# Mutating a nanobody against 8-oxo-dGTP diphosphatase

The target is an 8-oxo-dGTP diphosphatase from Spirochaetota, or possibly one domain of it. The site spans several strands and their neighbouring loops, mixing hydrophobic and charged side chains.

Target sequence: MSSRISVAGVAHRGNNILVMRRLPGGSVGGLWEFPGGKAEKGERPREALIREWKEETGLEIAVGDEIARGEFHHKGVPITLIAFNVELSSTDSDPDLREHDAFQWVNPRQLSRLALVDSDRIVADVISRESA

Starting nanobody: QVQLVESGGGLVQAGGSLRLSCAASGSTSDLVWMGWYRQAPGKQRDFLAVIKRNGTTKYADSVKGRFTISRDNAKNTAYLQMNSLKVEDTAVYYCAATRPYSLEGPYWGQGTQVTVSS

Residues are numbered sequentially along each chain, not by an antibody scheme. Initially, the binder's CDR1 and CDR2 loops lie around target Pro24, while CDR3 reaches target Arg21, Trp32 and Gln104. Every structure and outcome here is computed, and none is measured. Each round mutates the running best, at first the starting nanobody.

## Round 1: Leu103 to His

Binder Leu103, in CDR3, rests against target Trp32, Gln104 and Val106. What happens with histidine there?

Prediction: The variant ranks lower, and the starting design stays. No reliable pose emerges, perhaps because a polar ring suits this largely hydrophobic patch poorly.

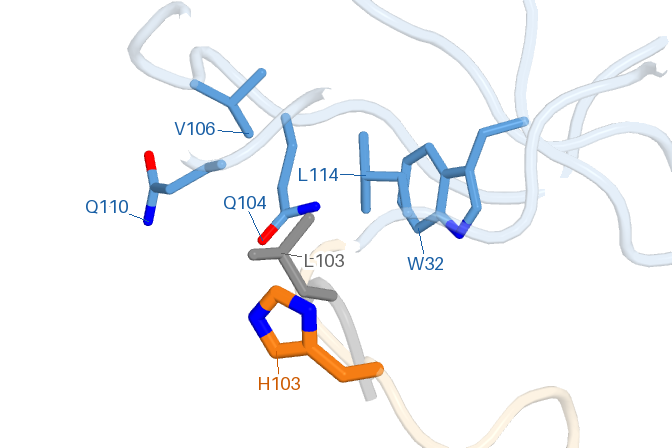
Binder Leu103 (gray) to His (orange), with target Trp32, Gln104, Val106, Gln110 and Leu114 in blue. Each close-up shows one of several predicted models, with close polar atoms joined by dashes; a bond that most other predictions lack is treated as absent in the text.

## Round 2: Arg53 to Val, Ser102 to Asn

In CDR2, Arg53 has no lasting target contact, while Ser102 in CDR3 grazes target Arg21, Trp32, Ala102 and Gln104. How do valine and asparagine compare?

Prediction: The pair ranks higher and becomes the running best. The pose shifts, and Asn102 makes backbone hydrogen bonds with target Arg21 and Trp32. Binder Arg99 also gains one to target Arg21, although bonds to target Arg98 and Phe103 disappear. Val53 still has no steady partner, so Asn102 seems the likelier contributor, but this round cannot separate them.

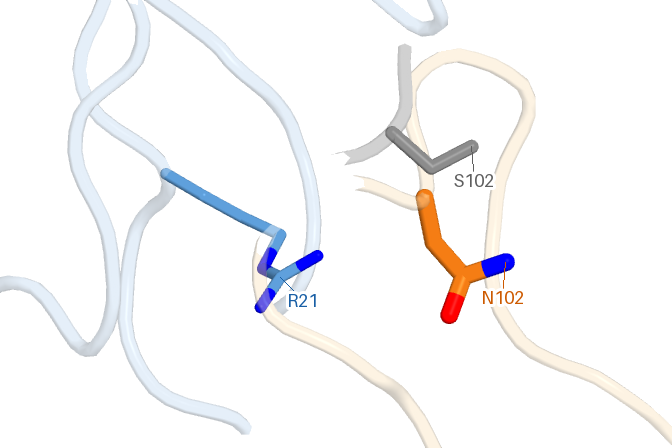
Ser102 to Asn beside target Arg21, with the old binder laid onto the new pose.

## Round 3: Val50 to Ile, Thr98 to Lys

Val50 in CDR2 touches target Pro24, and Thr98 in CDR3 lies against target Arg21 and hydrogen-bonds to it. What if both grow, to isoleucine and lysine?

Prediction: This design ranks far lower and cannot be placed with confidence. Lysine may be repelled by the target's arginine, or isoleucine may crowd its proline.

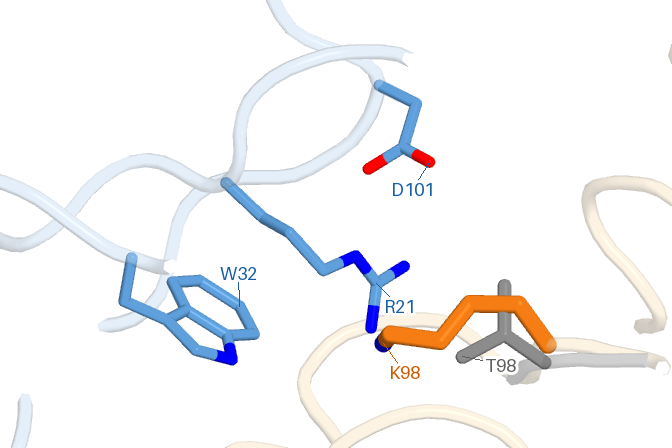
Thr98 to Lys, overlaid on the earlier pose, near target Arg21, Trp32 and Asp101.

## Round 4: Pro100 to Asp, Glu104 to Leu

Within CDR3, Pro100 makes a backbone hydrogen bond to target Gln104, and Glu104 lies against target Arg113 in a salt bridge. Where do aspartate and leucine leave the design?

Prediction: It ranks far lower, without a dependable pose. Leucine cannot form the salt bridge and aspartate lacks proline's rigidity; either could matter.

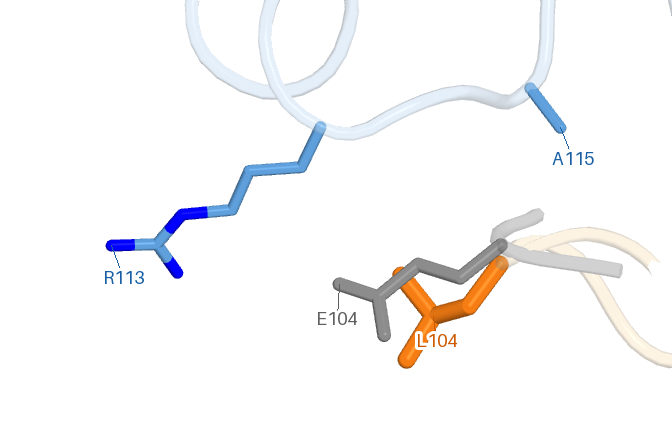
Glu104 to Leu near target Arg113 and Ala115.

## Round 5: Glu104 to Gly

Suppose only binder Glu104, the partner of target Arg113, changes. What does glycine do?

Prediction: Alone, it ranks far lower and leaves the pose uncertain. The missing charge pair is a plausible cause, though glycine may also loosen the loop.

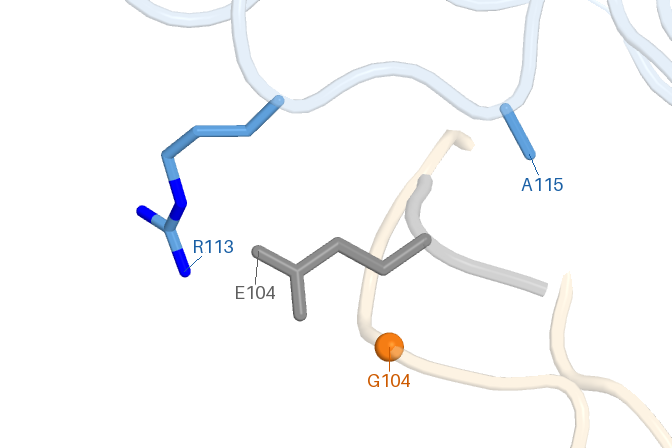
Glu104 to Gly, overlaid on the earlier pose, near target Arg113 and Ala115.

## Round 6: Leu103 to Phe, Gly105 to Leu

Binder Leu103 now nestles among target Trp32, Gln104, Val106, Gln110 and Leu114. Its backbone bonds to that of target Ala115, which binder Gly105 just brushes. How do the bulkier phenylalanine and leucine fare?

Prediction: Together they rank far lower. No convincing pose is found, suggesting that this stretch of CDR3 has little spare room.

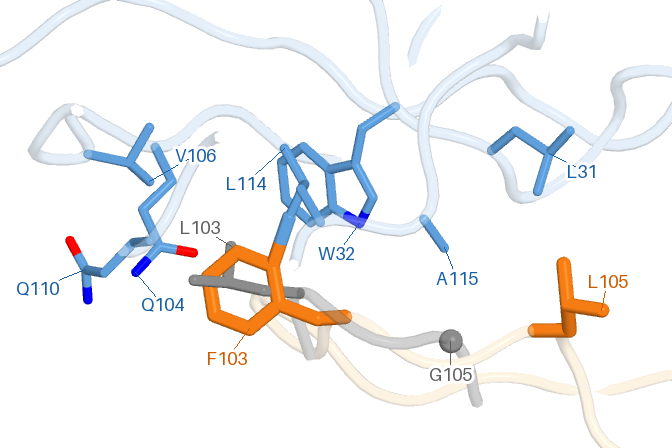
Leu103 to Phe and Gly105 to Leu among target Trp32, Val106, Leu114 and Ala115.

## Round 7: Thr98 to Asp

Binder Thr98 touches and hydrogen-bonds to target Arg21. What comes of placing a negative aspartate by that positive residue?

Prediction: The mutation ranks far lower, with no trustworthy pose. Since the lysine variant also falls, the position probably prefers something small and neutral.

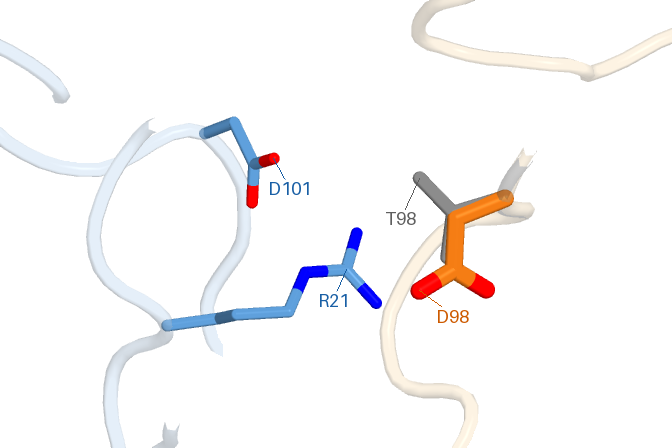
Thr98 to Asp, overlaid on the earlier pose, near target Arg21 and Asp101.

## Round 8: Pro100 to Asp

Binder Pro100 meets target Gln104 through a backbone hydrogen bond. How does aspartate do as the only change?

Prediction: It ranks far lower, and the pose is unresolved. Proline may hold CDR3 in shape, or the added charge may be unwelcome.

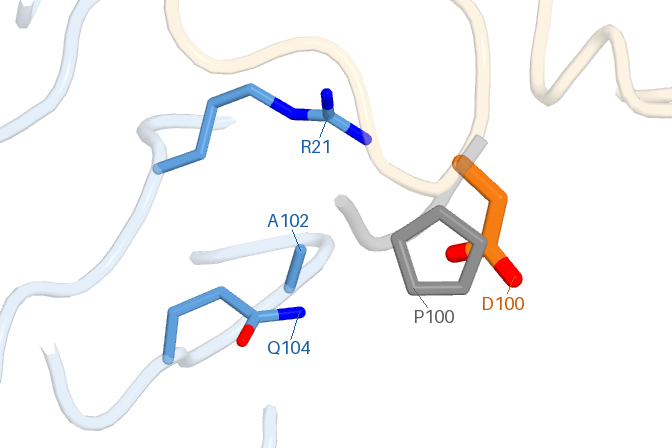
Pro100 to Asp near target Arg21, Ala102 and Gln104.

## Round 9: Lys52 to Ser, Arg99 to Asp

Lys52 in CDR2 skims target Leu23, and Arg99 in CDR3 has a backbone hydrogen bond to target Arg21. What if serine and aspartate replace these positive residues?

Prediction: The result ranks far lower, so the round 2 design remains the running best. With no reliable pose, the contacts cannot say which mutation is responsible.

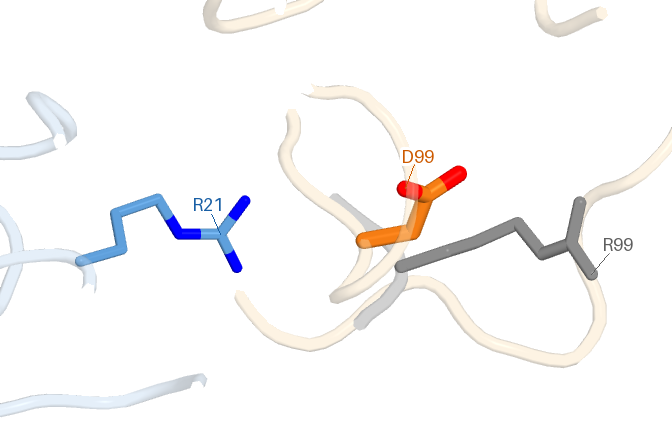
Arg99 to Asp beside target Arg21.

## Round 10: Lys52 to Phe, Arg99 to Leu

Take the same binder residues, Lys52 by target Leu23 and Arg99 bonded to target Arg21. What about phenylalanine and leucine?

Prediction: This pair ranks higher, and both mutations are carried forward. Phe52 settles against target Leu23 and Pro24, and Leu99 keeps the backbone bond, while binder Tyr101 loses its packing with target Gln104. The new hydrophobic contact plausibly helps, though neither mutation is tested alone.

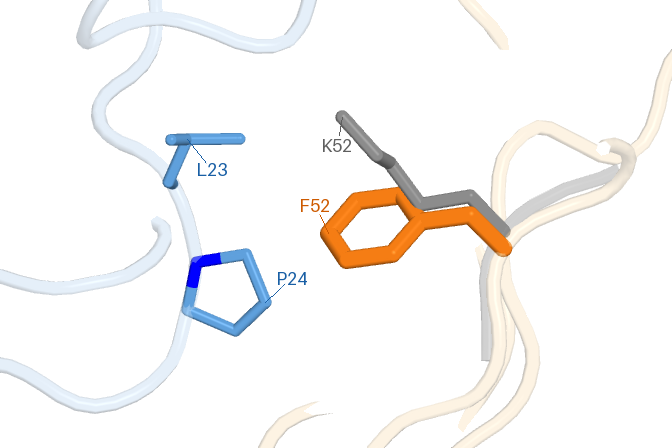
Lys52 to Phe beside target Leu23 and Pro24.

## Round 11: Val32 to Asn

Val32 in CDR1 sits against target Asp101. How does a polar asparagine compare?

Prediction: Asparagine ranks far lower. It forms a hydrogen bond to target Asp101, and binder Tyr101 regains target Gln104, but binder Pro100 loses its backbone bond and binder Glu104 its packing against target Arg113. One local bond apparently comes at the expense of CDR3's fit.

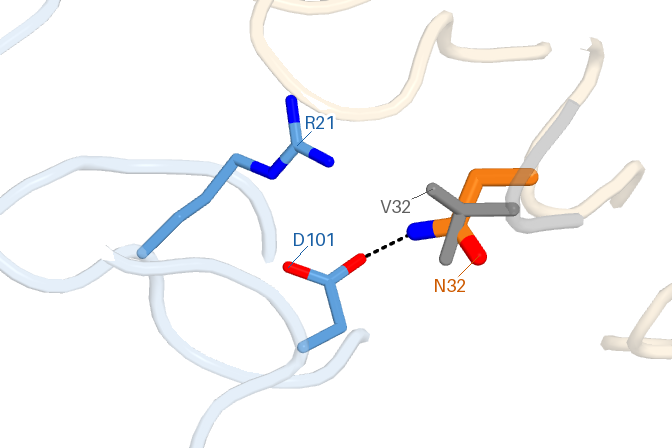
Val32 to Asn near target Arg21 and Asp101.

## Round 12: Leu99 to Phe

Binder Leu99 contributes a backbone hydrogen bond to target Arg21. Does an aromatic ring here change anything?

Prediction: Phenylalanine ranks higher and joins the running best. The backbone bond persists, and binder Leu103 loses contact with target Gln110. These contacts do not explain the gain.

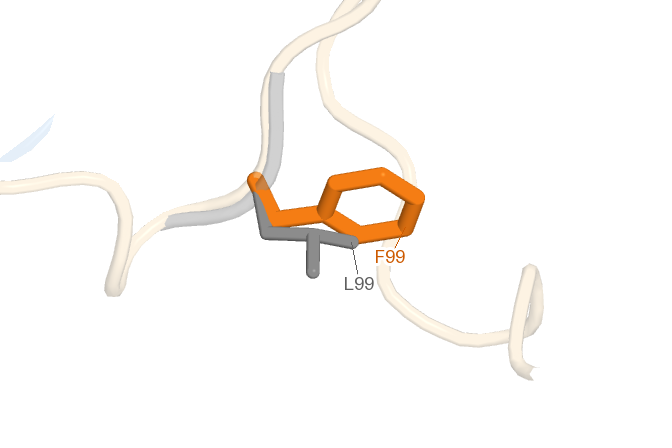
Leu99 to Phe, with no target residue near enough to draw.

## Round 13: Val50 to Phe, Leu103 to Arg

Binder Val50 touches target Pro24. Binder Leu103 lies among target Trp32, Gln104, Val106 and Leu114, with backbone bonds to target Trp32 and Ala115. What follows from phenylalanine and arginine?

Prediction: The variant ranks far lower and has no credible pose. Arginine would bring charge into a hydrophobic patch, and phenylalanine may be too large for its place.

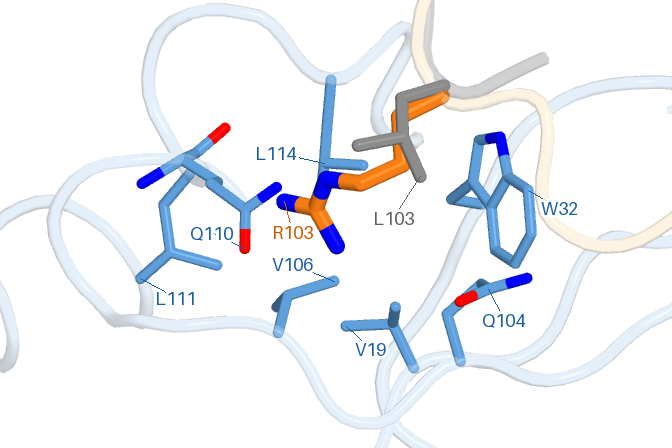
Leu103 to Arg, overlaid on the earlier pose, among target Trp32, Gln104, Val106 and Leu114.

## Round 14: Asn102 to Ser

Binder Asn102 has backbone hydrogen bonds with target Arg21 and Trp32. What happens when the original serine returns?

Prediction: The reversal ranks lower, so asparagine stays. Serine keeps the bond to target Trp32 but not to Arg21. This isolates a contribution from Asn102, which may help position the loop's backbone.

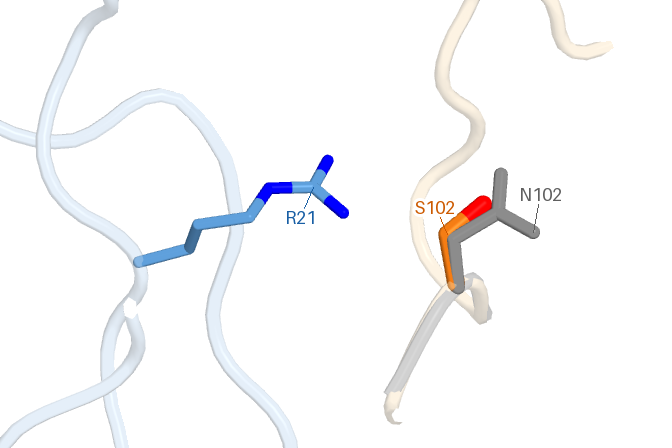
Asn102 to Ser beside target Arg21.

## Round 15: Lys58 to Arg, Glu104 to Leu

Lys58 in CDR2 hydrogen-bonds to the backbone of target Pro24, while binder Glu104 pairs with target Arg113. How do arginine and leucine perform?

Prediction: They rank far lower. Arg58 keeps the bond and adds contact with target Leu23. Leu104 still touches target Arg113, but the salt bridge is gone, as is binder Leu103's bond to target Trp32. The lost charge pair seems the likeliest cause.

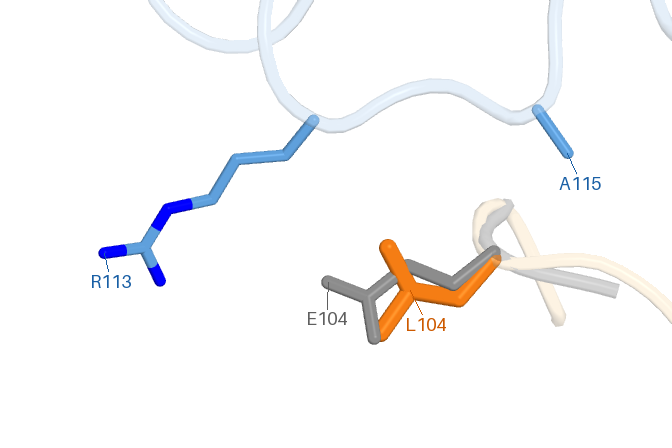
Glu104 to Leu beside target Arg113 and Ala115.

## Round 16: Val32 to Asn, Trp33 to Val

In CDR1, Val32 touches target Asp101, and Trp33 hydrogen-bonds to that aspartate while leaning on target Pro24. What do asparagine and valine do together?

Prediction: The combination ranks far lower, with its pose in doubt. Valine lacks tryptophan's broad ring and side-chain donor, but Asn32 is already costly alone, so valine's share is unknown.

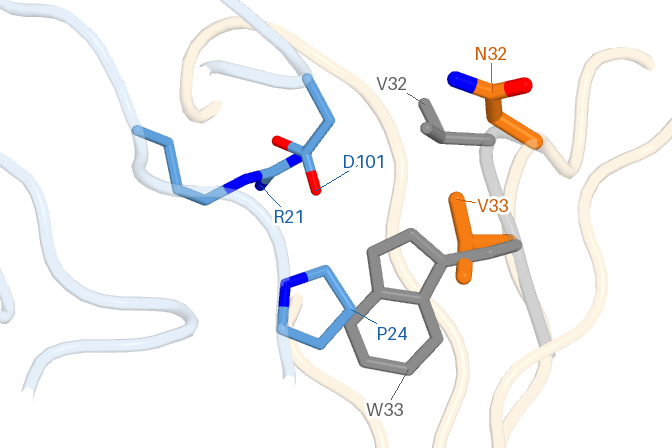
Val32 to Asn and Trp33 to Val, overlaid on the earlier pose, near target Arg21, Pro24 and Asp101.

## Round 17: Pro100 to Ser, Glu104 to Ile

Binder Pro100 bonds to target Gln104, and binder Glu104 to target Arg113. Where do serine and isoleucine place the design?

Prediction: It ranks far lower than the running best. Ser100 preserves the backbone bond, but Ile104 only grazes target Arg113 and Ala115, and binder Leu103 loses its packing with target Gln104 and Val106. Without proline and the salt bridge, CDR3 seems to sit less snugly.

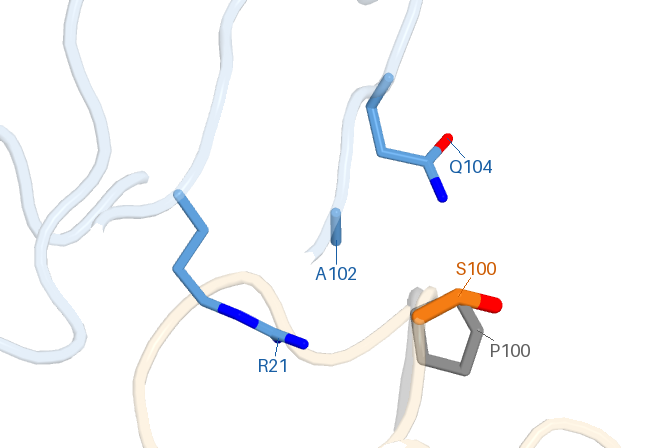
Pro100 to Ser near target Arg21, Ala102 and Gln104.

## Round 18: Lys58 to Arg, Leu103 to Gln

Binder Lys58 bonds to the backbone of target Pro24, and binder Leu103 covers the patch around target Trp32 and Val106. What is the effect of arginine and glutamine?

Prediction: This variant ranks far lower, and no firm pose appears. Glutamine is close to leucine in size, so its polarity is a reasonable suspect, though Arg58 may contribute.

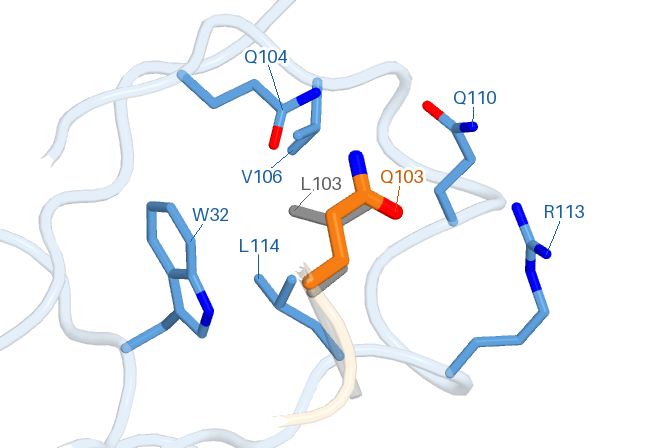
Leu103 to Gln among target Trp32, Gln104, Val106 and Leu114.

## What this target wants from a binder

The best design overall comes from round 12 and carries Lys52 to Phe, Arg53 to Val, Arg99 to Phe and Ser102 to Asn. It ranks far higher than the start, and its interface is predicted with moderate confidence.

Final nanobody: QVQLVESGGGLVQAGGSLRLSCAASGSTSDLVWMGWYRQAPGKQRDFLAVIFVNGTTKYADSVKGRFTISRDNAKNTAYLQMNSLKVEDTAVYYCAATFPYNLEGPYWGQGTQVTVSS

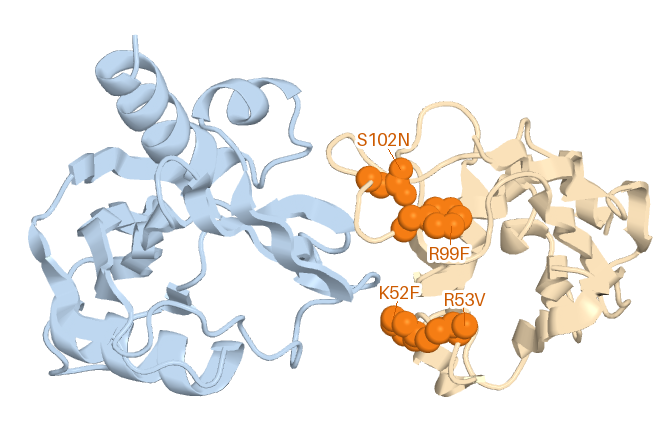
The final complex, with the target pale blue, the binder pale orange and side chains that differ from the start as orange spheres.

In CDR3, the predictions favor leucine at 103 against target Trp32, Val106 and Leu114, and a negative glutamate at 104 paired with target Arg113. Around target Arg21 they favor the binder's small, neutral Thr98 and the backbone bonds of Phe99 and Asn102, with Pro100 probably shaping the loop. Why phenylalanine is preferred at 99 remains unexplained.

Around target Leu23 and Pro24, the favored binder surface is hydrophobic, built from Trp33, framework Phe47, Val50 and Phe52, with Lys58 bonding to the target backbone. Facing target Asp101, binder Trp33 supplies a hydrogen bond, and valine is preferred to asparagine at 32.

The predictions argue against polar residues at binder position 103, aspartate at 98 or 100, and removing the charge at 104. Extra bulk at 50, 103 or 105 also looks unfavorable, although it appears only in paired mutations. A new contact is best judged by what the rest of the interface gives up for it.